Client: The target is a gamma-glutamylcyclotransferase AIG2-like domain-containing protein from Ruminococcus. What chemical problem does the site pose?

Consultant: It is a largely helical surface where greasy side chains lie among acids and amides. A binder has to cover the nonpolar patches without stranding polar groups away from water or a partner.

Client: The target sequence is: MSKKILYAAYGSNINLEQMAYRCPNSTVAGTAMLKGYELQFRHHATVEQNADAEVPVLLWELDSQDERFLDKYEGWPKYYRKESITLELNGESVEAMVYIMNGDRPLESPTAQYYDIIEQGYRENGLNTSYLETALAEAIQSENLEMNEEMQIGFDMIY

The starting minibinder, 64 residues long, is: MTTEEKIAALQEKLAFNQKVRDENKEGLRSSGKHETYNKVAIAAYNQLIAMTKAAIERLKAKLQ

The predicted pose of the binder on its target:
Amino acid sequence: MSKKILYAAYGSNINLEQMAYRCPNSTVAGTAMLKGYELQFRHHATVEQNADAEVPVLLWELDSQDERFLDKYEGWPKYYRKESITLELNGESVEAMVYIMNGDRPLESPTAQYYDIIEQGYRENGLNTSYLETALAEAIQSENLEMNEEMQIGFDMIY
Amino acid sequence: MTTEEKIAALQEKLAFNQKVRDENKEGLRSSGKHETYNKVAIAAYNQLIAMTKAAIERLKAKLQ
């Protein structure tokens, strides 16, 4: 039997219809919490280390073909990197791969359509949408606060 | 910028945030699509509006 890996999805790949298209051989292994990370929108979803936070995830079993398709979709290694993380699944410690966005792109709200795809994935898998809503609110606020601070700073330097 | 110019810039940002908040309200009323997105956005913009109003009042106090 070919070796399979666990993949932790926190964004659009939680959506079962999206994943059926992208990774036709994949199967759901369960849900878990990615502790020590927070969910963020930088136009698309990512996670960032934060000791006080957690992110709900859907775990997928992937074969090597599914992983190659996902790598292309995620633009690995340029746009997203892979990291190995440890999660608790059904009381057992497991190792899973996660895609994390590269670079220092600013927080930026997603489109309503992209958000709805993720929200549908949350609901169909019984995940708490409050994590998703918090990430959206923070992206909107950060995006607008950064504009205010930049405008203020630039103005003060002129005079 | 003078304090007056800073106030004017913040008033323009306030108007923009109010417009976007109202567009999210209209989206809820007219279509029902993106319900939770629009509700979260409305709440986030209301908070930004409150913060911007407070900043304007703080600057106006400097003119006294």

Consultant: Every structure and outcome here is computed, so treat each as a plausible estimate rather than a measurement. Each step is compared with the parent, the best design so far. All swaps are in the binder, and residues numbered above 100 belong to the target.

Client: Take Ala44Trp, in helix 2, where alanine rests against the target's Ala137 and Ile140. True or false: variant and parent bind about equally?

Consultant: False; the variant is predicted to bind far worse. No reliable pose emerges. The bulky indole probably cannot fit where the two helices come so close.

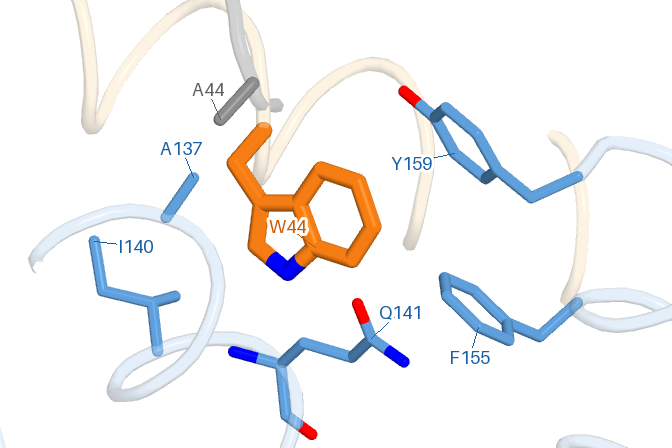
Ala44Trp near target Ala137, Ile140 and Gln141, with the old side chain gray, the new one orange and target residues blue. Here and below, any dashes link polar atoms that lie close in one sampled model; a bond that most other predictions lack is treated as absent in the text.

Client: Asn17, in helix 1, only grazes the target's Asn144. Verdict on Asn17Thr?

Consultant: Neutral in the prediction, so the parent stays. Threonine finds no lasting contact. The pose shifts, bringing Phe16 onto Met147 while Gln47 and Leu48 let go of Gln141, and these changes may offset each other.

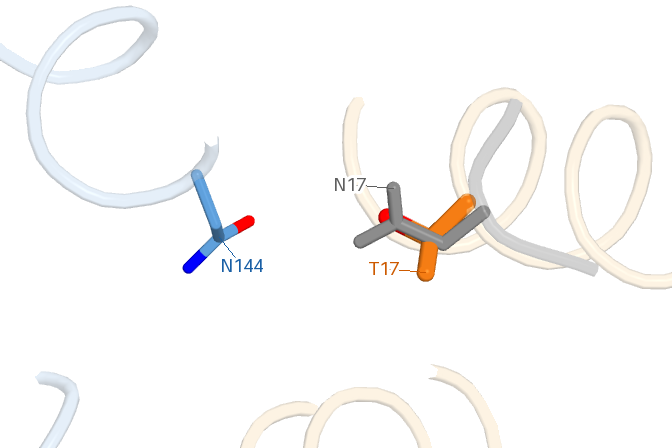
Asn17Thr beside target Asn144.

Client: The binder's loop residue His34 lies against Ala112 and Asp116, hydrogen bonding to the latter. Tyr37, in helix 2, hydrogen bonds to the Pro110 backbone and nestles among Pro110, Thr111, Ala112, Tyr115 and Leu136. Does His34Gln with Tyr37Val retain less affinity than the parent?

Consultant: Yes, far less is predicted, and the binder cannot be placed with confidence. Removing both rings probably strips away much of the packing here, though neither swap can be blamed alone.

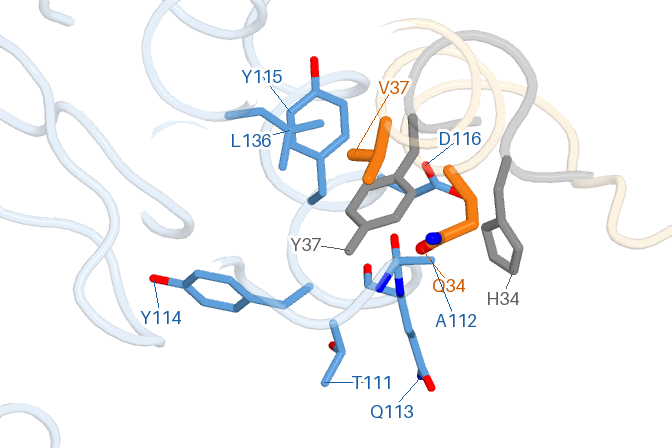
His34Gln and Tyr37Val, laid onto the parent's pose, near target Ala112, Tyr115, Asp116 and Leu136.

Client: Leu10, in helix 1, just brushes the target's Asn148. Is Leu10His likely to make the binder stickier?

Consultant: No, predicted binding is about unchanged. In a shifted pose, histidine meets Ile153, Glu12 reaches Met151, and Lys13 touches Met147 and hydrogen bonds to Asn148. The added contacts bring no evident advantage.

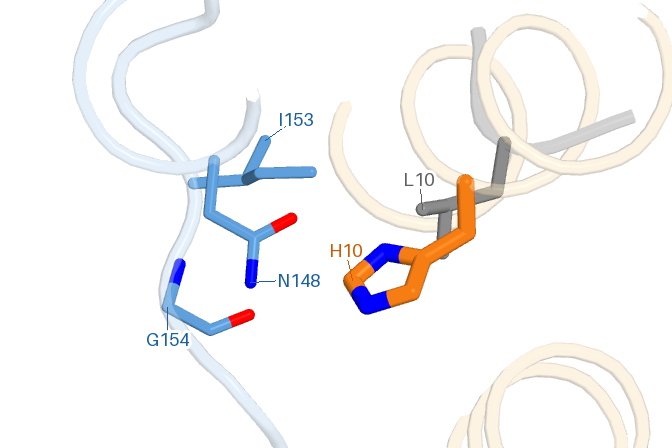
Leu10His with target Asn148, Ile153 and Gly154.

Client: His34Asp replaces the ring lying on Ala112 and bonded to Asp116. I claim it binds about as well as the parent. True or false?

Consultant: False; it is predicted to bind far worse. Aspartate puts a negative charge near the target's Asp116, and Tyr37 loses its packing against Pro110 and Thr111, although contacts appear farther along helix 2. Losing the ring probably unsettles this end, with repulsion an extra cost.

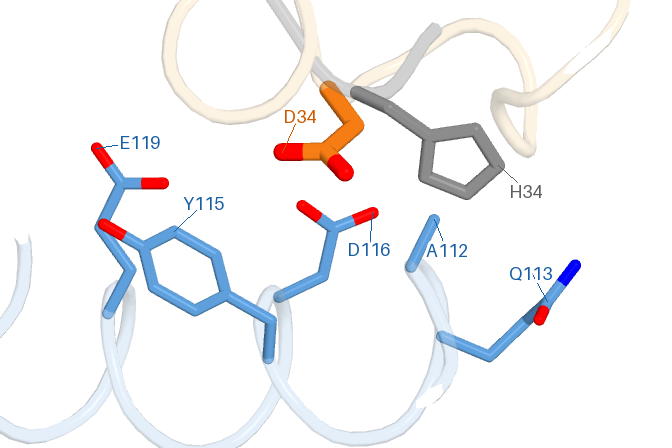
His34Asp near target Ala112, Asp116 and Glu119.

Client: Neither Thr2, near the binder's tip, nor Ala9, in helix 1, holds onto the target. Verdict on Thr2Arg with Ala9Glu?

Consultant: Neutral, as computed. Neither new side chain engages the target, so both charges presumably stay in water.

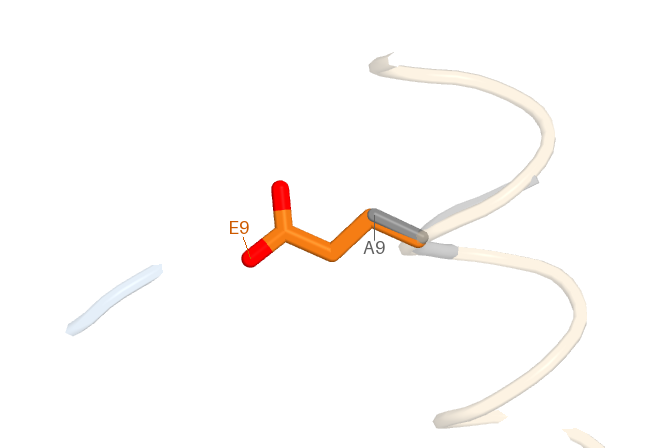
Ala9Glu, with the parent laid onto the new pose and no target residue near enough to draw.

Client: Lys6Phe comes with Leu10His in helix 1. Lys6 has no stable contact, and Leu10 skims Asn148. Does this variant retain less affinity?

Consultant: Yes, it is expected to retain less. The pose moves, Phe6 finds no partner, and His10 hardly reaches the target's Met151. Since Leu10His alone is neutral, suspicion falls on Lys6Phe or the combination, but the contacts do not explain the loss.

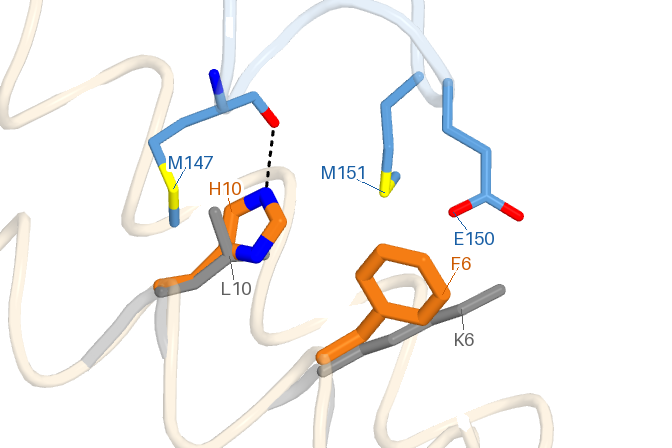
Lys6Phe and Leu10His near target Met147, Glu150 and Met151, with the parent laid onto the new pose.

Client: Tyr45, in helix 2, leans on the target's Ile140. Should Tyr45Arg make the binder stickier?

Consultant: No, modelled binding stays about level. Arginine also leans on Ile140, and the pose shifts, with Asn17 hydrogen bonding to Asn144. Arginine's long hydrocarbon stem can probably stand in for the ring.

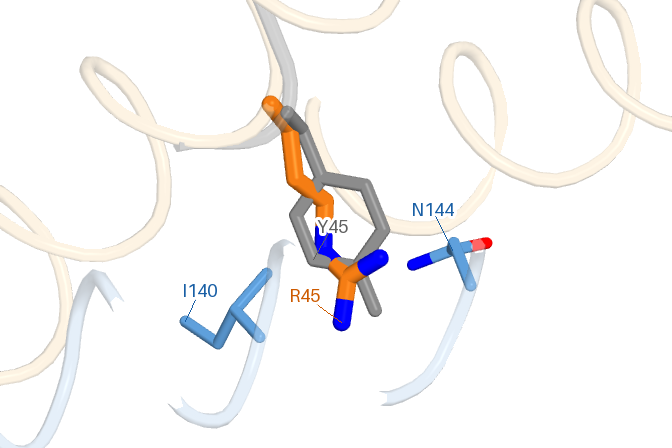
Tyr45Arg beside target Ile140 and Asn144.

Client: Gln47Ser shortens a helix 2 residue that hydrogen bonds to the target's Gln141. True or false: binding stays about equal?

Consultant: True, by prediction. Serine loses the bond and makes no other regular contact. An exposed hydrogen bond is often worth little because water can replace it, which may apply here.

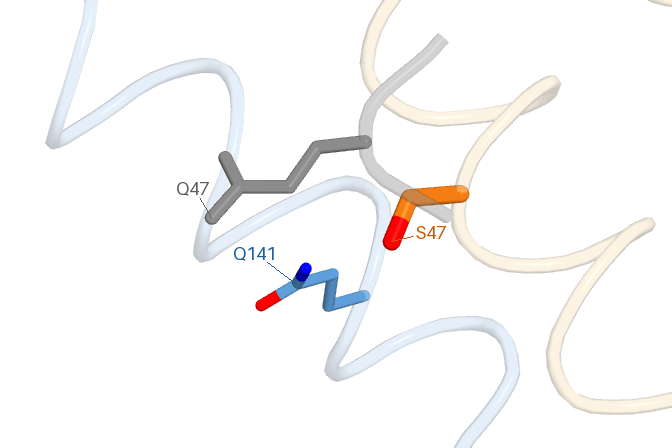
Gln47Ser opposite target Gln141.

Client: Met1, at the binder's tip, has no settled contact, while His34 holds Ala112 and Asp116. Verdict on Met1Thr with His34Asn?

Consultant: Strongly detrimental in the prediction. Asparagine keeps a hydrogen bond to Asp116 but loses histidine's packing, and Tyr37 again stops pressing on Pro110 and Thr111. New bonds from Lys13 and Gln47 do not compensate. Met1Thr cannot be excluded, but the resemblance to His34Asp suggests that the ring's shape matters as well as its bond.

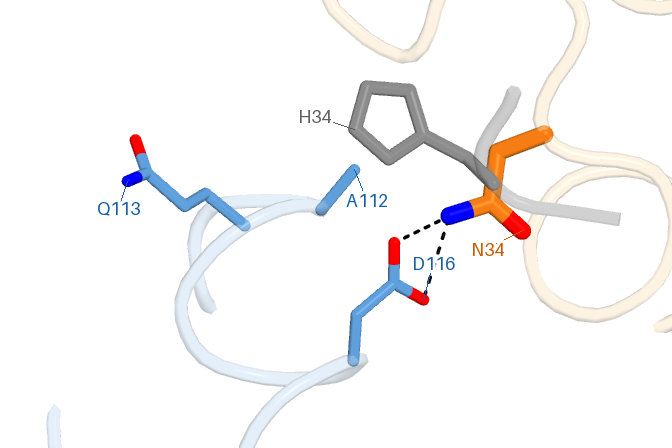
His34Asn with target Ala112, Gln113 and Asp116.

Client: Glu5, in helix 1, has no regular partner, whereas Tyr37 fills the hollow between the target's Pro110, Tyr115 and Leu136. Does Glu5Tyr with Tyr37Asn retain less affinity?

Consultant: Yes, far less by prediction, with no trustworthy pose. A small amide probably cannot fill tyrosine's space, although the paired swaps leave that unproven.

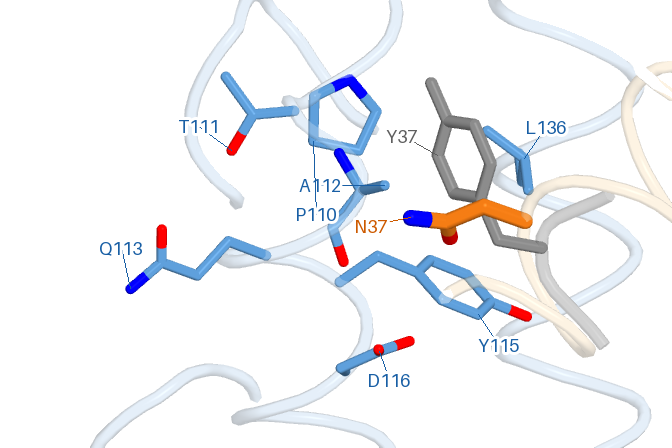
Tyr37Asn, laid onto the parent's pose, among target Pro110, Ala112, Tyr115 and Leu136.

Client: Back to Ala44, against the target's Ala137 and Ile140. Is Ala44Val likely to make the binder stickier?

Consultant: Yes, it is predicted to be stickier, and it becomes the parent. Valine keeps both contacts and adds Gln141. Gln47 now touches Tyr159, while Leu48 leaves Gln141. Two extra methyl groups seem to fill a gap too small for tryptophan.

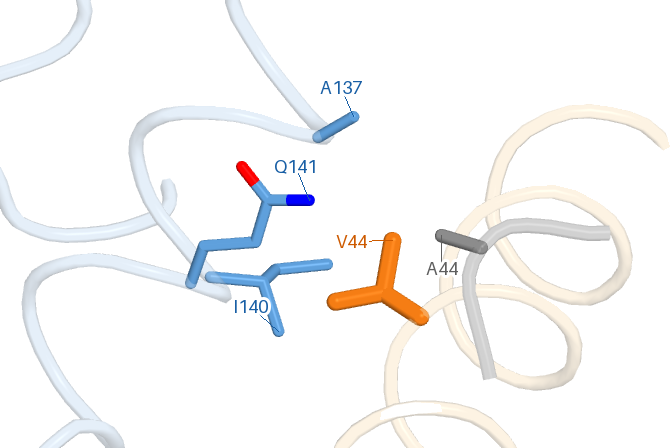
Ala44Val against target Ala137, Ile140 and Gln141.

Client: Val44Asp replaces that valine, seated on Ala137, Ile140 and Gln141. True or false: it binds about as well as the new parent?

Consultant: False; computed binding is far worse, and no convincing pose forms. Aspartate is close to valine in size, so the likely cost is burying a charge against nonpolar side chains. Val44 stays.

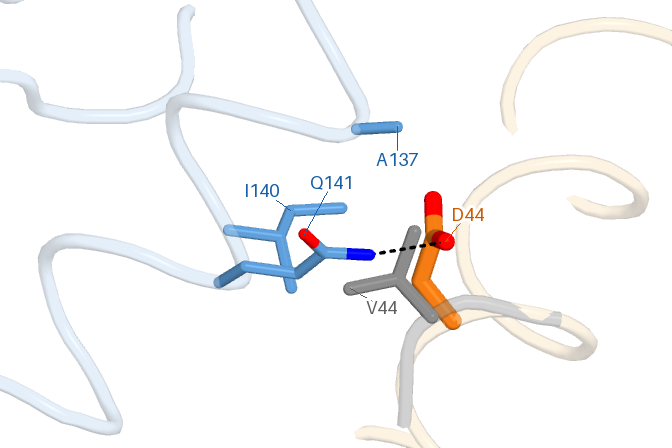
Val44Asp against target Ala137, Ile140 and Gln141.

Client: In helix 2, Asn38 has no persistent contact and Ala55 scarcely reaches the target's Glu150. Verdict on Asn38Leu with Ala55Asn?

Consultant: Beneficial, as predicted, so both join Val44 in the parent. Leu38 remains unengaged, while Asn55 settles on Met157. The pose shifts, putting Ala9 on Ile153 and Leu10 on Ile153 and Met157, as Gln47 releases Gln141 and Tyr159 and Leu48 leaves Leu145. Closer packing against the target's tail may help, as may leucine's liking for helices, but the credit cannot be divided.

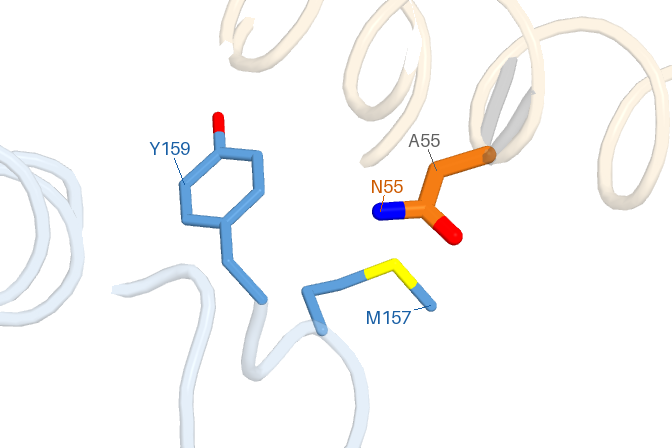
Ala55Asn near target Met157 and Tyr159, with the earlier binder laid onto the new pose.

Client: Leu48, in helix 2, now lies against the target's Asn144 and Tyr159. Does Leu48Gln retain less affinity?

Consultant: Yes, it is predicted to retain less. Glutamine keeps Asn144 but loses Tyr159. A branched hydrocarbon probably suits that aromatic neighbour better than a polar side chain does.

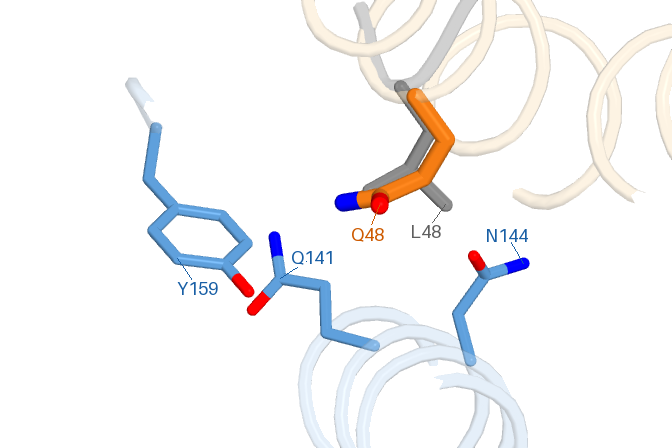
Leu48Gln among target Gln141, Asn144 and Tyr159.

Client: Val40, in helix 2, touches the target's Glu133, Leu136 and Ala137. Would Val40Ser be stickier?

Consultant: No, expected binding is about the same, and valine stays. Serine only skims Tyr115, Glu133 and Leu136. Leu10 loses its tail contacts and Tyr37 its packing with Pro110, but Met1 reaches Ile153, and Lys13 and Thr52 bond to the tail's backbone. Those gains may balance the losses.

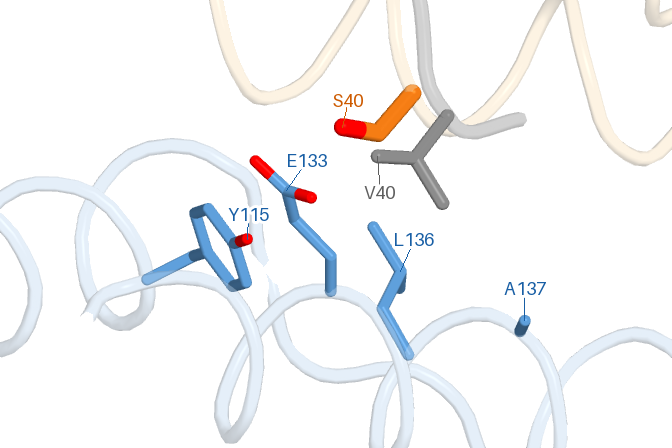
Val40Ser near target Tyr115, Glu133, Leu136 and Ala137.

Client: In this parent, Asn17 hydrogen bonds to the target's Asn144. True or false: Asn17Phe leaves binding about equal?

Consultant: True, as modelled, so the parent stands. Phenylalanine rests against Asn144. Lys13 loses its bonds to that residue and Leu10 leaves Met157, while Tyr45 bonds to Asn144 and Val44 regains Gln141. Asn144 apparently accepts different partners.

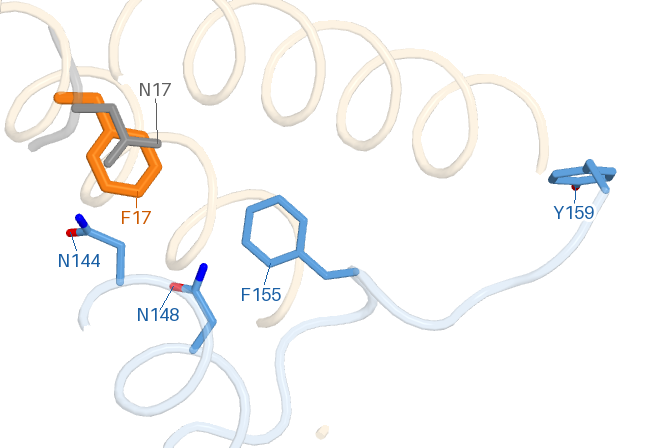
Asn17Phe with target Asn144, Asn148, Phe155 and Tyr159.

Client: Tyr37 sits in its hollow, bonded to the Pro110 backbone, and Val44 covers Ala137 and Ile140. Verdict on Tyr37Met with Val44Ala?

Consultant: Detrimental, by prediction. Methionine touches the same target residues as tyrosine but lacks the hydrogen bond. Alanine keeps only Ile140, and Val40 also loses Ala137. Reversing the helpful valine swap could account for the decline, so methionine's own cost is uncertain.

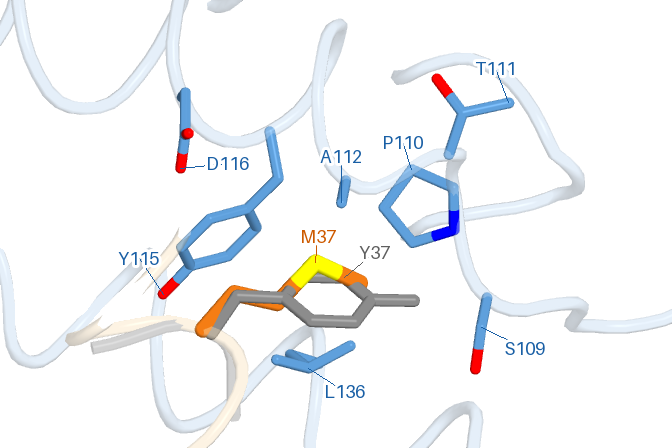
Tyr37Met among target Pro110, Thr111, Ala112, Tyr115 and Leu136.

Client: Tyr37Trp changes that same tyrosine, and Leu48Thr accompanies it, replacing the leucine on Asn144 and Tyr159. Does this variant retain less affinity?

Consultant: Yes, its predicted affinity is lower. Tryptophan keeps the backbone bond and touches Ala112, Tyr115 and Leu136, but no longer packs against Pro110 or Thr111. Threonine bonds to Asn144 and loses Tyr159, while Lys13 and Asn17 lose their bonds to Asn144. Thr36 and Val44 gain contacts, yet poorer fit at either swapped position could outweigh them.

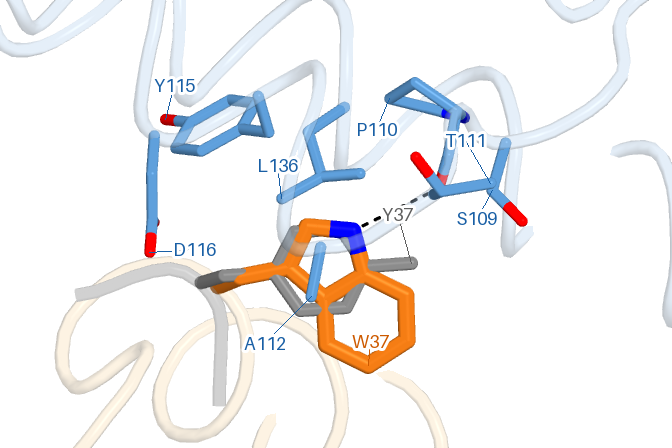
Tyr37Trp among target Pro110, Thr111, Ala112, Tyr115 and Leu136.

Client: Which design comes out best overall?

Consultant: The one carrying Asn38Leu, Ala44Val and Ala55Asn. It is predicted to bind far better than the start, with a confidently modelled interface.

Its sequence is: MTTEEKIAALQEKLAFNQKVRDENKEGLRSSGKHETYLKVAIAVYNQLIAMTKANIERLKAKLQ

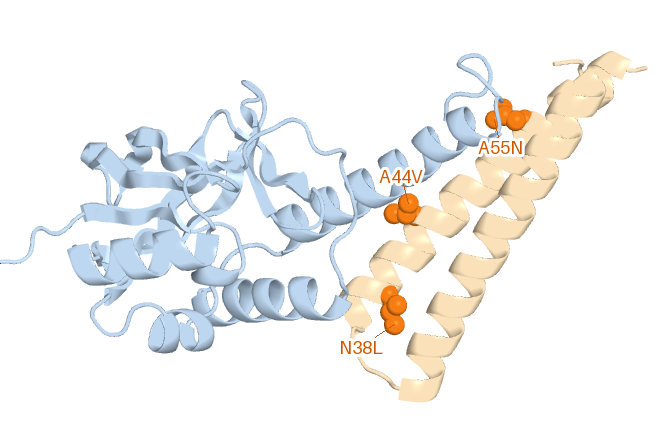
The whole final complex, with the target pale blue, the binder pale orange and side chains that differ from the start as orange spheres.

Client: So what does this target want from a binder?

Consultant: At one end, the predictions favor histidine at binder position 34, packed against Ala112 and bonded to Asp116, and tyrosine at 37, filling the hollow and bonding to the Pro110 backbone. The case for tyrosine rests on paired swaps. Along helix 2 they favor a compact nonpolar side chain at 44, with valine the best tried, and leucine at 48 against Asn144 and Tyr159.

They also favor Leu38 and Asn55 together, in a pose where both binder helices meet the target's tail and Lys13 bonds to Asn144, Asn148 and Tyr159. Positions 17, 40, 45 and 47 tolerate the swaps tried. The predictions argue against great bulk or a negative charge at 44, an acid or small amide at 34, small side chains at 37 and polar replacements at 48.